# Replacing residues in an antibody against a HigA antidote protein

The target was a HigA-family addiction module antidote protein from Betaproteobacteria.

Target sequence: MATASRRKAAPGRAGAVAALARRTARRPVAPRNPMHPGYFLETRYLKPLGITQQALADALGISRRRVNELIRGRRGITADTAVRLALFFGNEASFWMQLQTDWDLHEAAKKLKL

Starting antibody Fv, with VH and VL each numbered sequentially: VH: QVQLQESGPGLVKPSETLSLTCTVSGGSIKIAIYQWGWIRQPPGKGLEWIGSILFIGTTNYNPSLKSRVTISVDTSKNQFSLKMNSMTAADTAVYYCARLRLYNDYSGYYESSLYFDYWGQGTLVTVSS VL: QSALTQPPSVSGAPGQRVAISCTGSSANIGAGYAVHWYQQLPRTAPKLLIYGSNLRPSGVPDRFSGSQSGTSASLVITGLQPEDEADYFCQSNADGVKSLVFGTGTKVTVL

Computed backbone of the complex, before any changes:
């Protein structure tokens, strides 16, 4: 794992988010607006890698409809989907689950007007 | 540790087709955050990206070379290959295979991009009669 | 499409600091694509040195550092060592990830 002196952040979740926002001055990240995991999957993985929704569906062994619903934000990432994504992309299933968790917490906080 | 090794002829006649194979060991090519690419370097000159392939078959080519380049993958052999048609003396170079890796800046400051994290040792291809 | 521009050569004495510029355009570095750097020792393959503008892979000493701003990037070598004598190339993307572009290369000479 590579290290970068400019990306060290204070401990704790709230501190880490604030530190990231301060470190990205030329392109500030809006720390309170997480992406839906499906939009994240499309824009940060599928599009950059040139992977179509059909190709992802074939690789995951699920229907194209299920992939489309995920991308459009009509379906969340389940543990089953997270494992399939991790096997295909070669990253950790916990990464995909954390994206979903962050989204769910954001949505819950919004409904509670926090 | 992943390792890449180029194989193929070192001498190609003008107008003929270059055919090179890269064998990947120490890791699987069936991982979607990686792409598999070819780069060349004429003697004493800089690096030129030729193209890349994802193991499911998606290819990207340098527009200046696209008309005569084909990159393919054989997942059962953990290999990928380069064919380049209509070779000329200007194509004499060291040819490298390499693994490309997806870079994502999760803060969103940088756009997603690809970089070359492991390289083969290179093979000199001379185009001469 | 267009190569990223680097000075053909830079030099320094052992222990000194050298900097290598990498100049692009609004179509690549200026479009928000991170710059990656490679070291090519004489008669060897290139090796990843810096990725994501300023990240060092495991095994790369901290005397190598990178930065970028606007349409340009810079690689700095502090505490220059004889073994740092090599060619250095920057690399970025252009107009999406379909187009990869290398810099013209810089020879670092240790005096």

All structures and effects below are a model's predictions, plausible but never checked by experiment.

## Variant 1

The replacements were VH I56->M, VH L102->N and VL Y51->R. VH I56 had rested on target I51 and VH L102 on target Y45 and L49, while VL Y51 had no stable contact. The predicted effect was strongly negative, leaving the starting design as the running best. No reliable complex emerged. Polar asparagine may have suited the hydrophobic patch poorly, though its effect was not isolated.

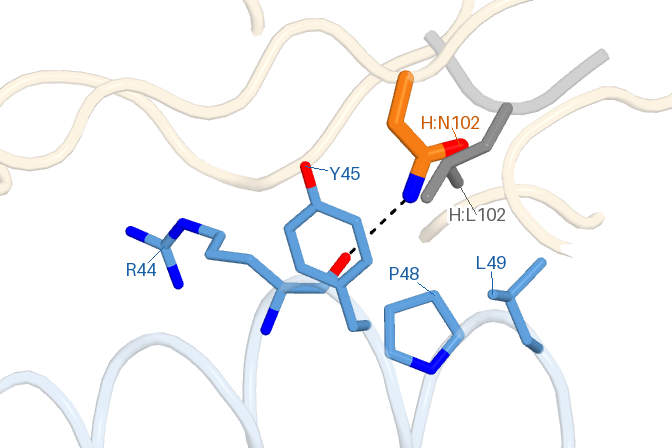
VH L102->N near target R44, Y45, P48 and L49, with the old side chain gray, the new one orange and target residues blue. Here and below, any dashes link polar atoms that lie close in one sampled model; a bond that most other predictions lack is treated as absent in the text.

## Variant 2

VH Y106->P replaced a tyrosine that lay against target F40 and F95 and hydrogen-bonded to target Y45. The calculation was indifferent, and tyrosine stayed. Proline kept only target F95, but in a shifted pose VH N104 reached target F40 and Y45, perhaps compensating.

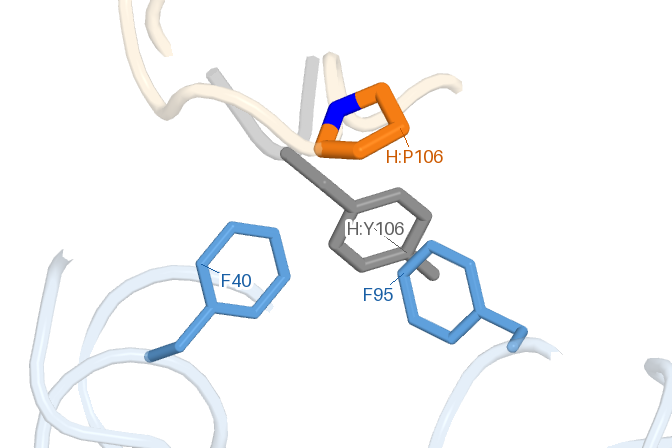
VH Y106->P near target F40 and F95, with the old binder overlaid on the new pose.

## Variant 3

VL L55->P changed a residue that grazed target A2, T3 and A4. It was expected neither to help nor to hurt, and was not kept. The pose moved and proline made no lasting contact, suggesting that those glancing touches mattered little.

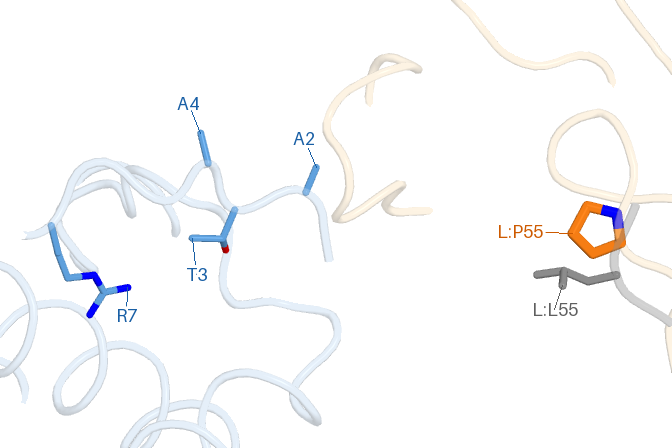
VL L55->P near target A2, T3, A4 and R7.

## Variant 4

This variant combined VH I33->W, VH S107->G and VL L55->G. Only VH I33 had been firmly engaged, touching target Y45 and F89 and sharing a backbone hydrogen bond with the latter. The calculation strongly disfavored the set, which was dropped. Tryptophan kept those contacts and added target N91, F95 and W96, so the contacts did not explain the result. Its bulk or the glycines' flexibility may have been costly.

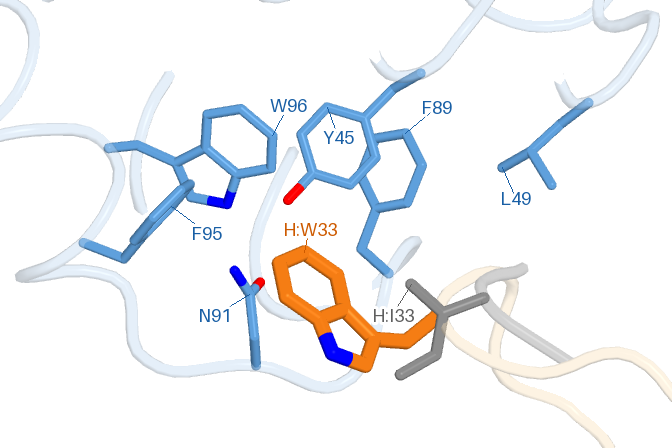
VH I33->W among target Y45, L49, F89, N91, F95 and W96.

## Variant 5

Next came VH I31->V, I33->F and L102->M. The old residues had, respectively, brushed target F88 through G90, engaged target Y45 and F89, and covered target Y45 and L49. Together the replacements were expected to hurt greatly, and the running best stood. The model found no dependable pose. As in variant 4, an aromatic ring at VH 33 was a possible but unproven cause.

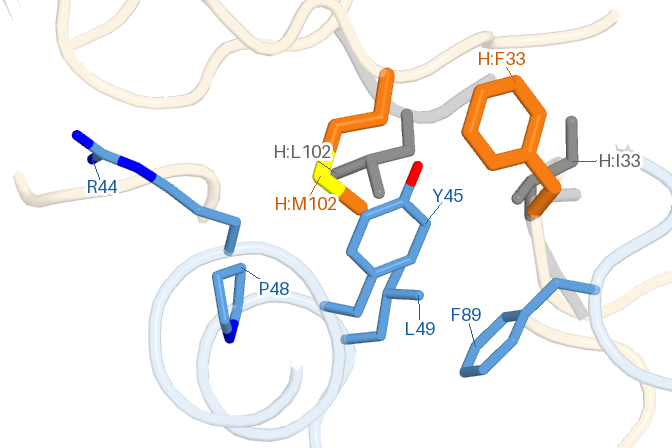
VH I33->F and L102->M near target R44, Y45, P48, L49 and F89.

## Variant 6

VH I56->M, L102->R and Y110->R were made together. VH I56 had touched target I51, VH L102 target Y45 and L49, and VH Y110 nothing consistently. The predicted effect was large and negative, so none was kept. The antibody could not be placed with confidence. A charge facing the hydrophobic patch might have been responsible, although variant 1 also carried VH M56.

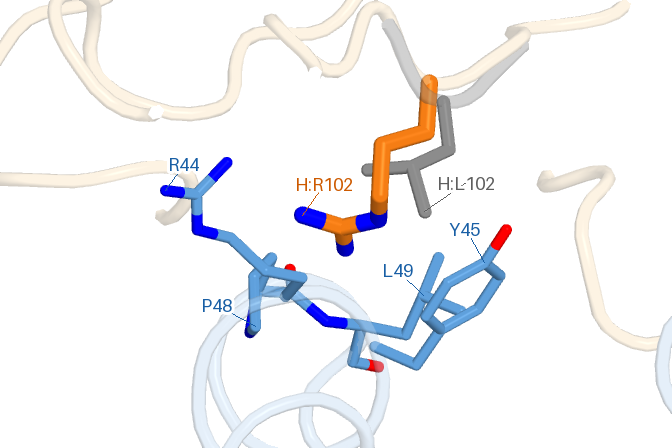
VH L102->R near target R44, Y45, P48 and L49, with the variant overlaid on the earlier pose.

## Variant 7

VH N104->V replaced an asparagine that leaned on target R44 and hydrogen-bonded to its backbone. The calculation favored this variant, which became the running best. The pose shifted, valine settled against target F40 and Y45, and VH S112 took over the bond to target R44. VH I56 also reached target F88. A small hydrophobic side chain probably suited the two aromatic rings better than an amide did.

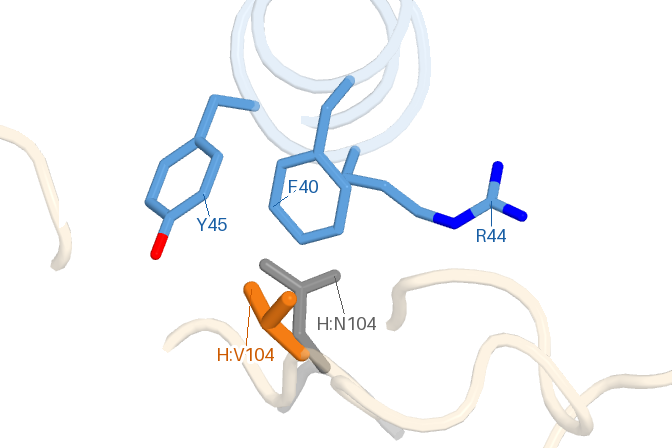
VH N104->V beside target F40, R44 and Y45.

## Variant 8

The replacements were VH L100->G, V104->N and L114->G. VH L100 had no persistent contact, VH V104 sat on target F40 and Y45, and VH L114 skimmed target L49. The combination was expected to hurt badly and was discarded. Asparagine returned to target R44, which VH S112 released, and neither glycine engaged the target. Undoing the previous gain likely contributed, and the glycines may also have loosened CDR-H3.

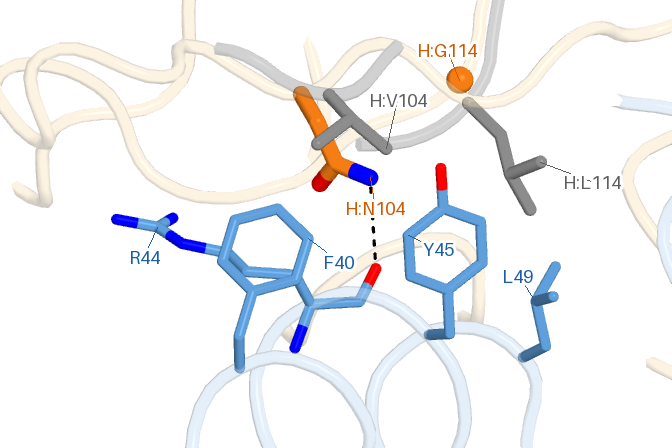
VH V104->N and L114->G near target F40, R44, Y45 and L49.

## Variant 9

VH G108->N added a side chain where glycine had just reached target R44. The predicted effect was neutral, and glycine remained. Asparagine only brushed target M35, F40 and R44, probably too lightly to matter.

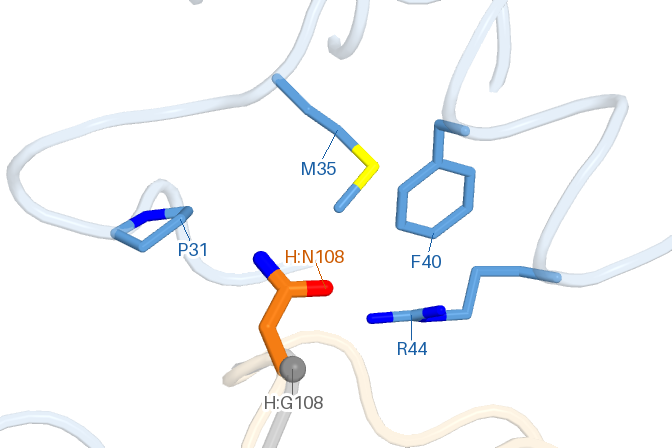
VH G108->N near target P31, M35, F40 and R44, with the old binder overlaid on the new pose.

## Variant 10

VH I33->S shrank a residue that rested on target F89 and paired with its backbone. The calculation showed no real preference, so isoleucine stayed. Serine lost the packing but still hydrogen-bonded to that backbone, suggesting that hydrophobic bulk was dispensable here.

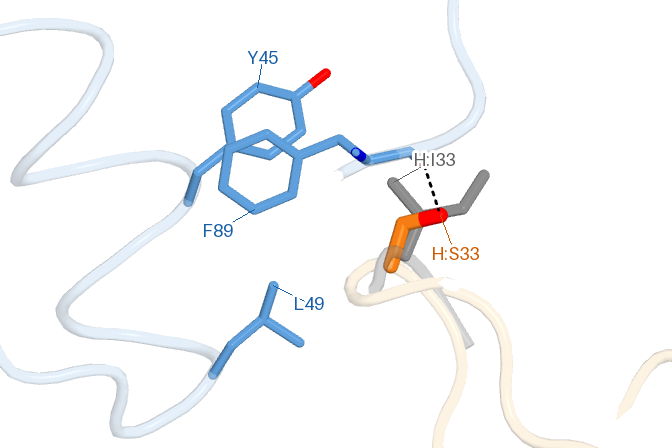
VH I33->S near target Y45, L49 and F89.

## Variant 11

VH I33->Q came with VL N28->D and VL V97->A. VH I33 had engaged target F89, VL V97 had touched target P48, and VL N28 had no regular partner. The predicted effect was positive, and all three entered the running best. Glutamine preserved the packing and backbone pairing while adding hydrogen bonds to the backbone of target F89 and G90. VL A97 still met target P48, and VL D28 remained unengaged. The added bonds offered a plausible explanation, but no replacement was tested alone.

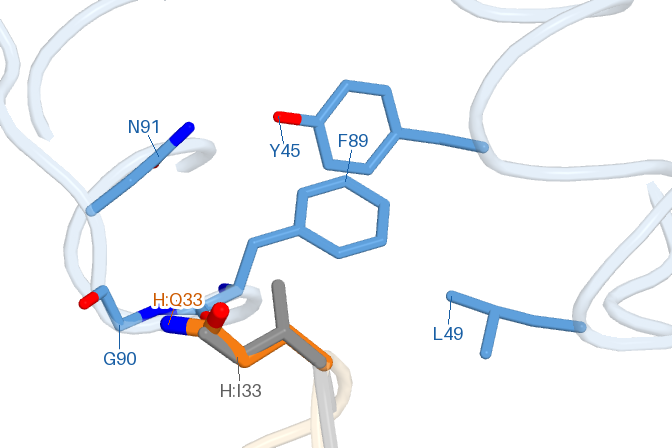
VH I33->Q near target Y45, L49, F89, G90 and N91.

## Variant 12

This variant carried VH A32->Y, VH I56->E and VL G96->V. VH A32 had nestled against target F88 and F89, pairing with the former's backbone. VH I56 had touched target I51, and VL G96 had grazed target K47 and P48. The set was heavily disfavored by the calculation and dropped. Tyrosine reached target I51 and F88, glutamate merely skimmed target A55, and valine found no partner. VH 32 and 33 both lost their backbone pairing, perhaps pried away by the larger ring. A new salt bridge from VH E111 to target R44 apparently could not compensate.

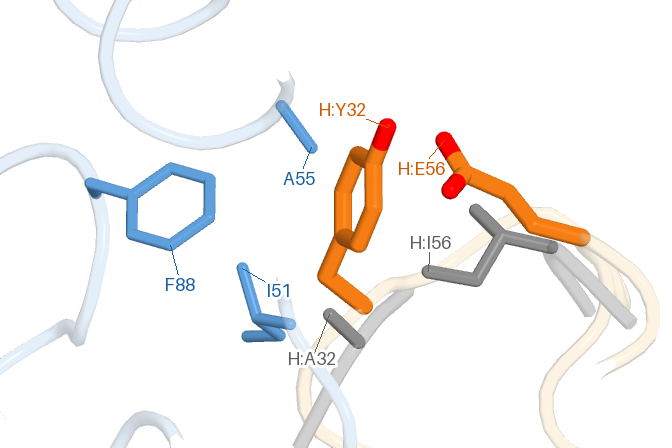
VH A32->Y and I56->E near target I51, A55 and F88, with the old binder overlaid on the new pose.

## Variant 13

VH F55->H, I56->L and T58->I altered CDR-H2 residues that touched target F88, I51 and G50, respectively. Little change was predicted, and the running best stood. Histidine hardly reached target F88, but leucine moved onto it while isoleucine covered target G50 and I51. The loop seemed to have redistributed the same work.

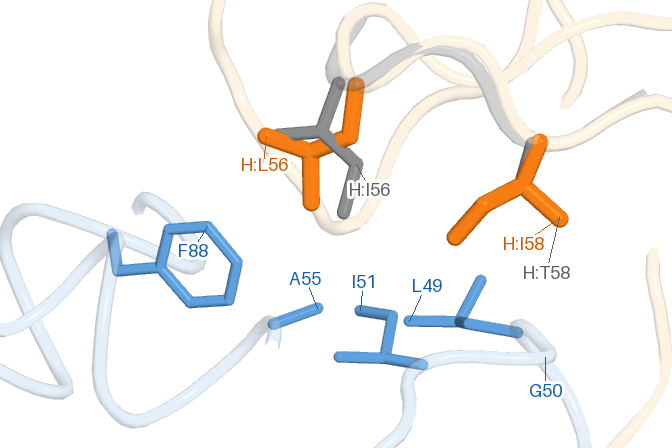
VH T58->I and I56->L near target L49, G50, I51, A55 and F88.

## Variant 14

The replacements were VH I31->V, Q33->M and T58->L. VH I31 had brushed target F88 through G90, VH Q33 had bonded to target F89 and G90, and VH T58 had rested on target G50. They were expected to hurt and were not kept. Valine's contacts were unchanged, and leucine took over target I51 from VH I56. Methionine kept the backbone pairing and touched target F89 and N91, but lacked glutamine's side-chain hydrogen bonds, a likely part of the cost.

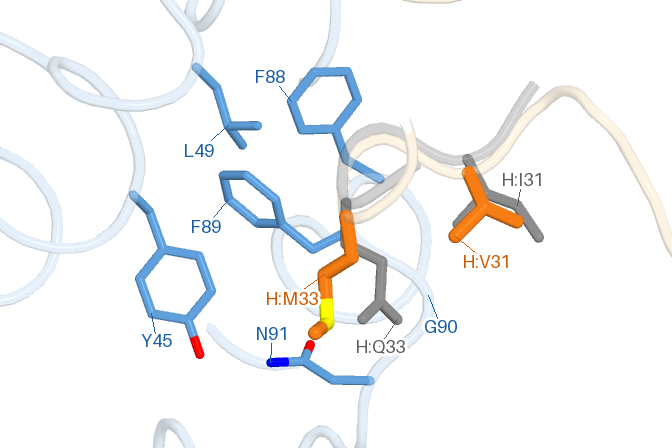
VH Q33->M and I31->V near target Y45, L49, F88, F89, G90 and N91.

## Variant 15

VH F55->S removed a ring that lay against target F88. The calculation sharply disfavored it, so phenylalanine stayed. Serine made no stable contact, and although VH I56 reached target F88, VH A32 and Q33 lost their backbone pairing. The ring may have braced neighboring CDR-H1, a role that histidine could have filled in variant 13.

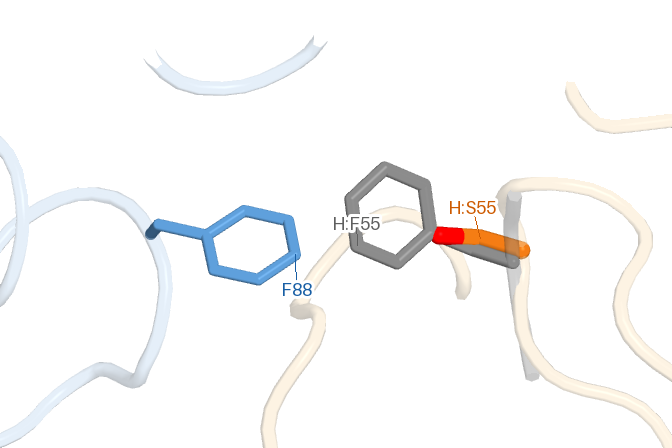
VH F55->S beside target F88.

## Variant 16

VH L54->Y, Y106->H and S112->R came together. VH L54 had contacted target I51, VH Y106 target F40, Y45 and F95, and VH S112 target R44 and P48. The predicted effect was severely negative, and the set was discarded. No trustworthy pose was found. Since VH 106 had earlier tolerated proline, crowding by the two larger side chains seemed the likelier cause.

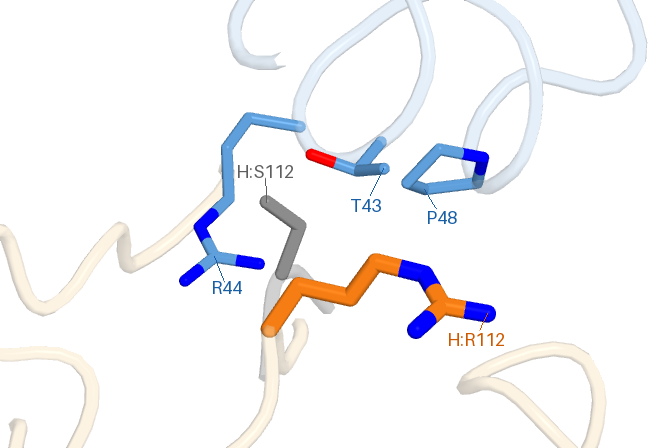
VH S112->R near target T43, R44 and P48.

## Variant 17

VH Q35->N shortened a side chain that pressed on target L49. It was neither favored nor disfavored by the calculation, and glutamine remained. Asparagine only grazed that leucine, suggesting that the contact contributed little.

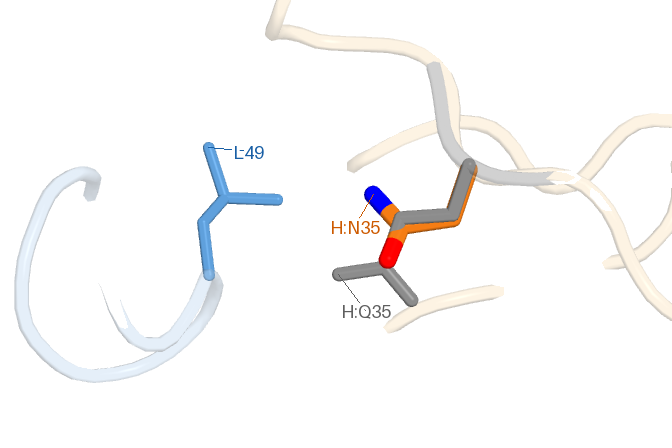
VH Q35->N beside target L49.

## What the predictions favored

The overall best was variant 11, carrying VH I33->Q, VH N104->V, VL N28->D and VL V97->A. The calculation favored it far above the start and modelled its interface with confidence.

Final sequence: VH: QVQLQESGPGLVKPSETLSLTCTVSGGSIKIAQYQWGWIRQPPGKGLEWIGSILFIGTTNYNPSLKSRVTISVDTSKNQFSLKMNSMTAADTAVYYCARLRLYVDYSGYYESSLYFDYWGQGTLVTVSS VL: QSALTQPPSVSGAPGQRVAISCTGSSADIGAGYAVHWYQQLPRTAPKLLIYGSNLRPSGVPDRFSGSQSGTSASLVITGLQPEDEADYFCQSNADGAKSLVFGTGTKVTVL

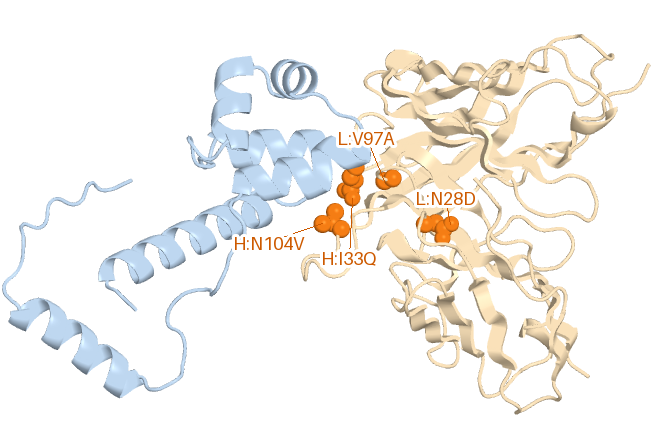
The final complex, with the target pale blue, the antibody pale orange and side chains differing from the start as orange spheres.

Along target F88 through G90, the predictions favored backbone pairing, with a small residue at VH 32, a hydrogen-bonding glutamine at VH 33 and a supporting ring at VH 55. Over target F40, Y45 and L49, they favored aliphatic side chains, with firmer evidence for VH V104 than for VH L102. Hydrophobic CDR-H2 residues covered target I51, while small, polar VH S112 bonded to the backbone of target R44. VH 35, 106 and 108 and VL 55 each tolerated a replacement.

The clearest thing to avoid was trading the VH 55 ring for a small polar group. Aromatics at VH 32 or 33, polar or charged residues at VH 102, extra bulk at VH 54 or 112, and added CDR-H3 glycines were also disfavored, though only ever tested in combinations.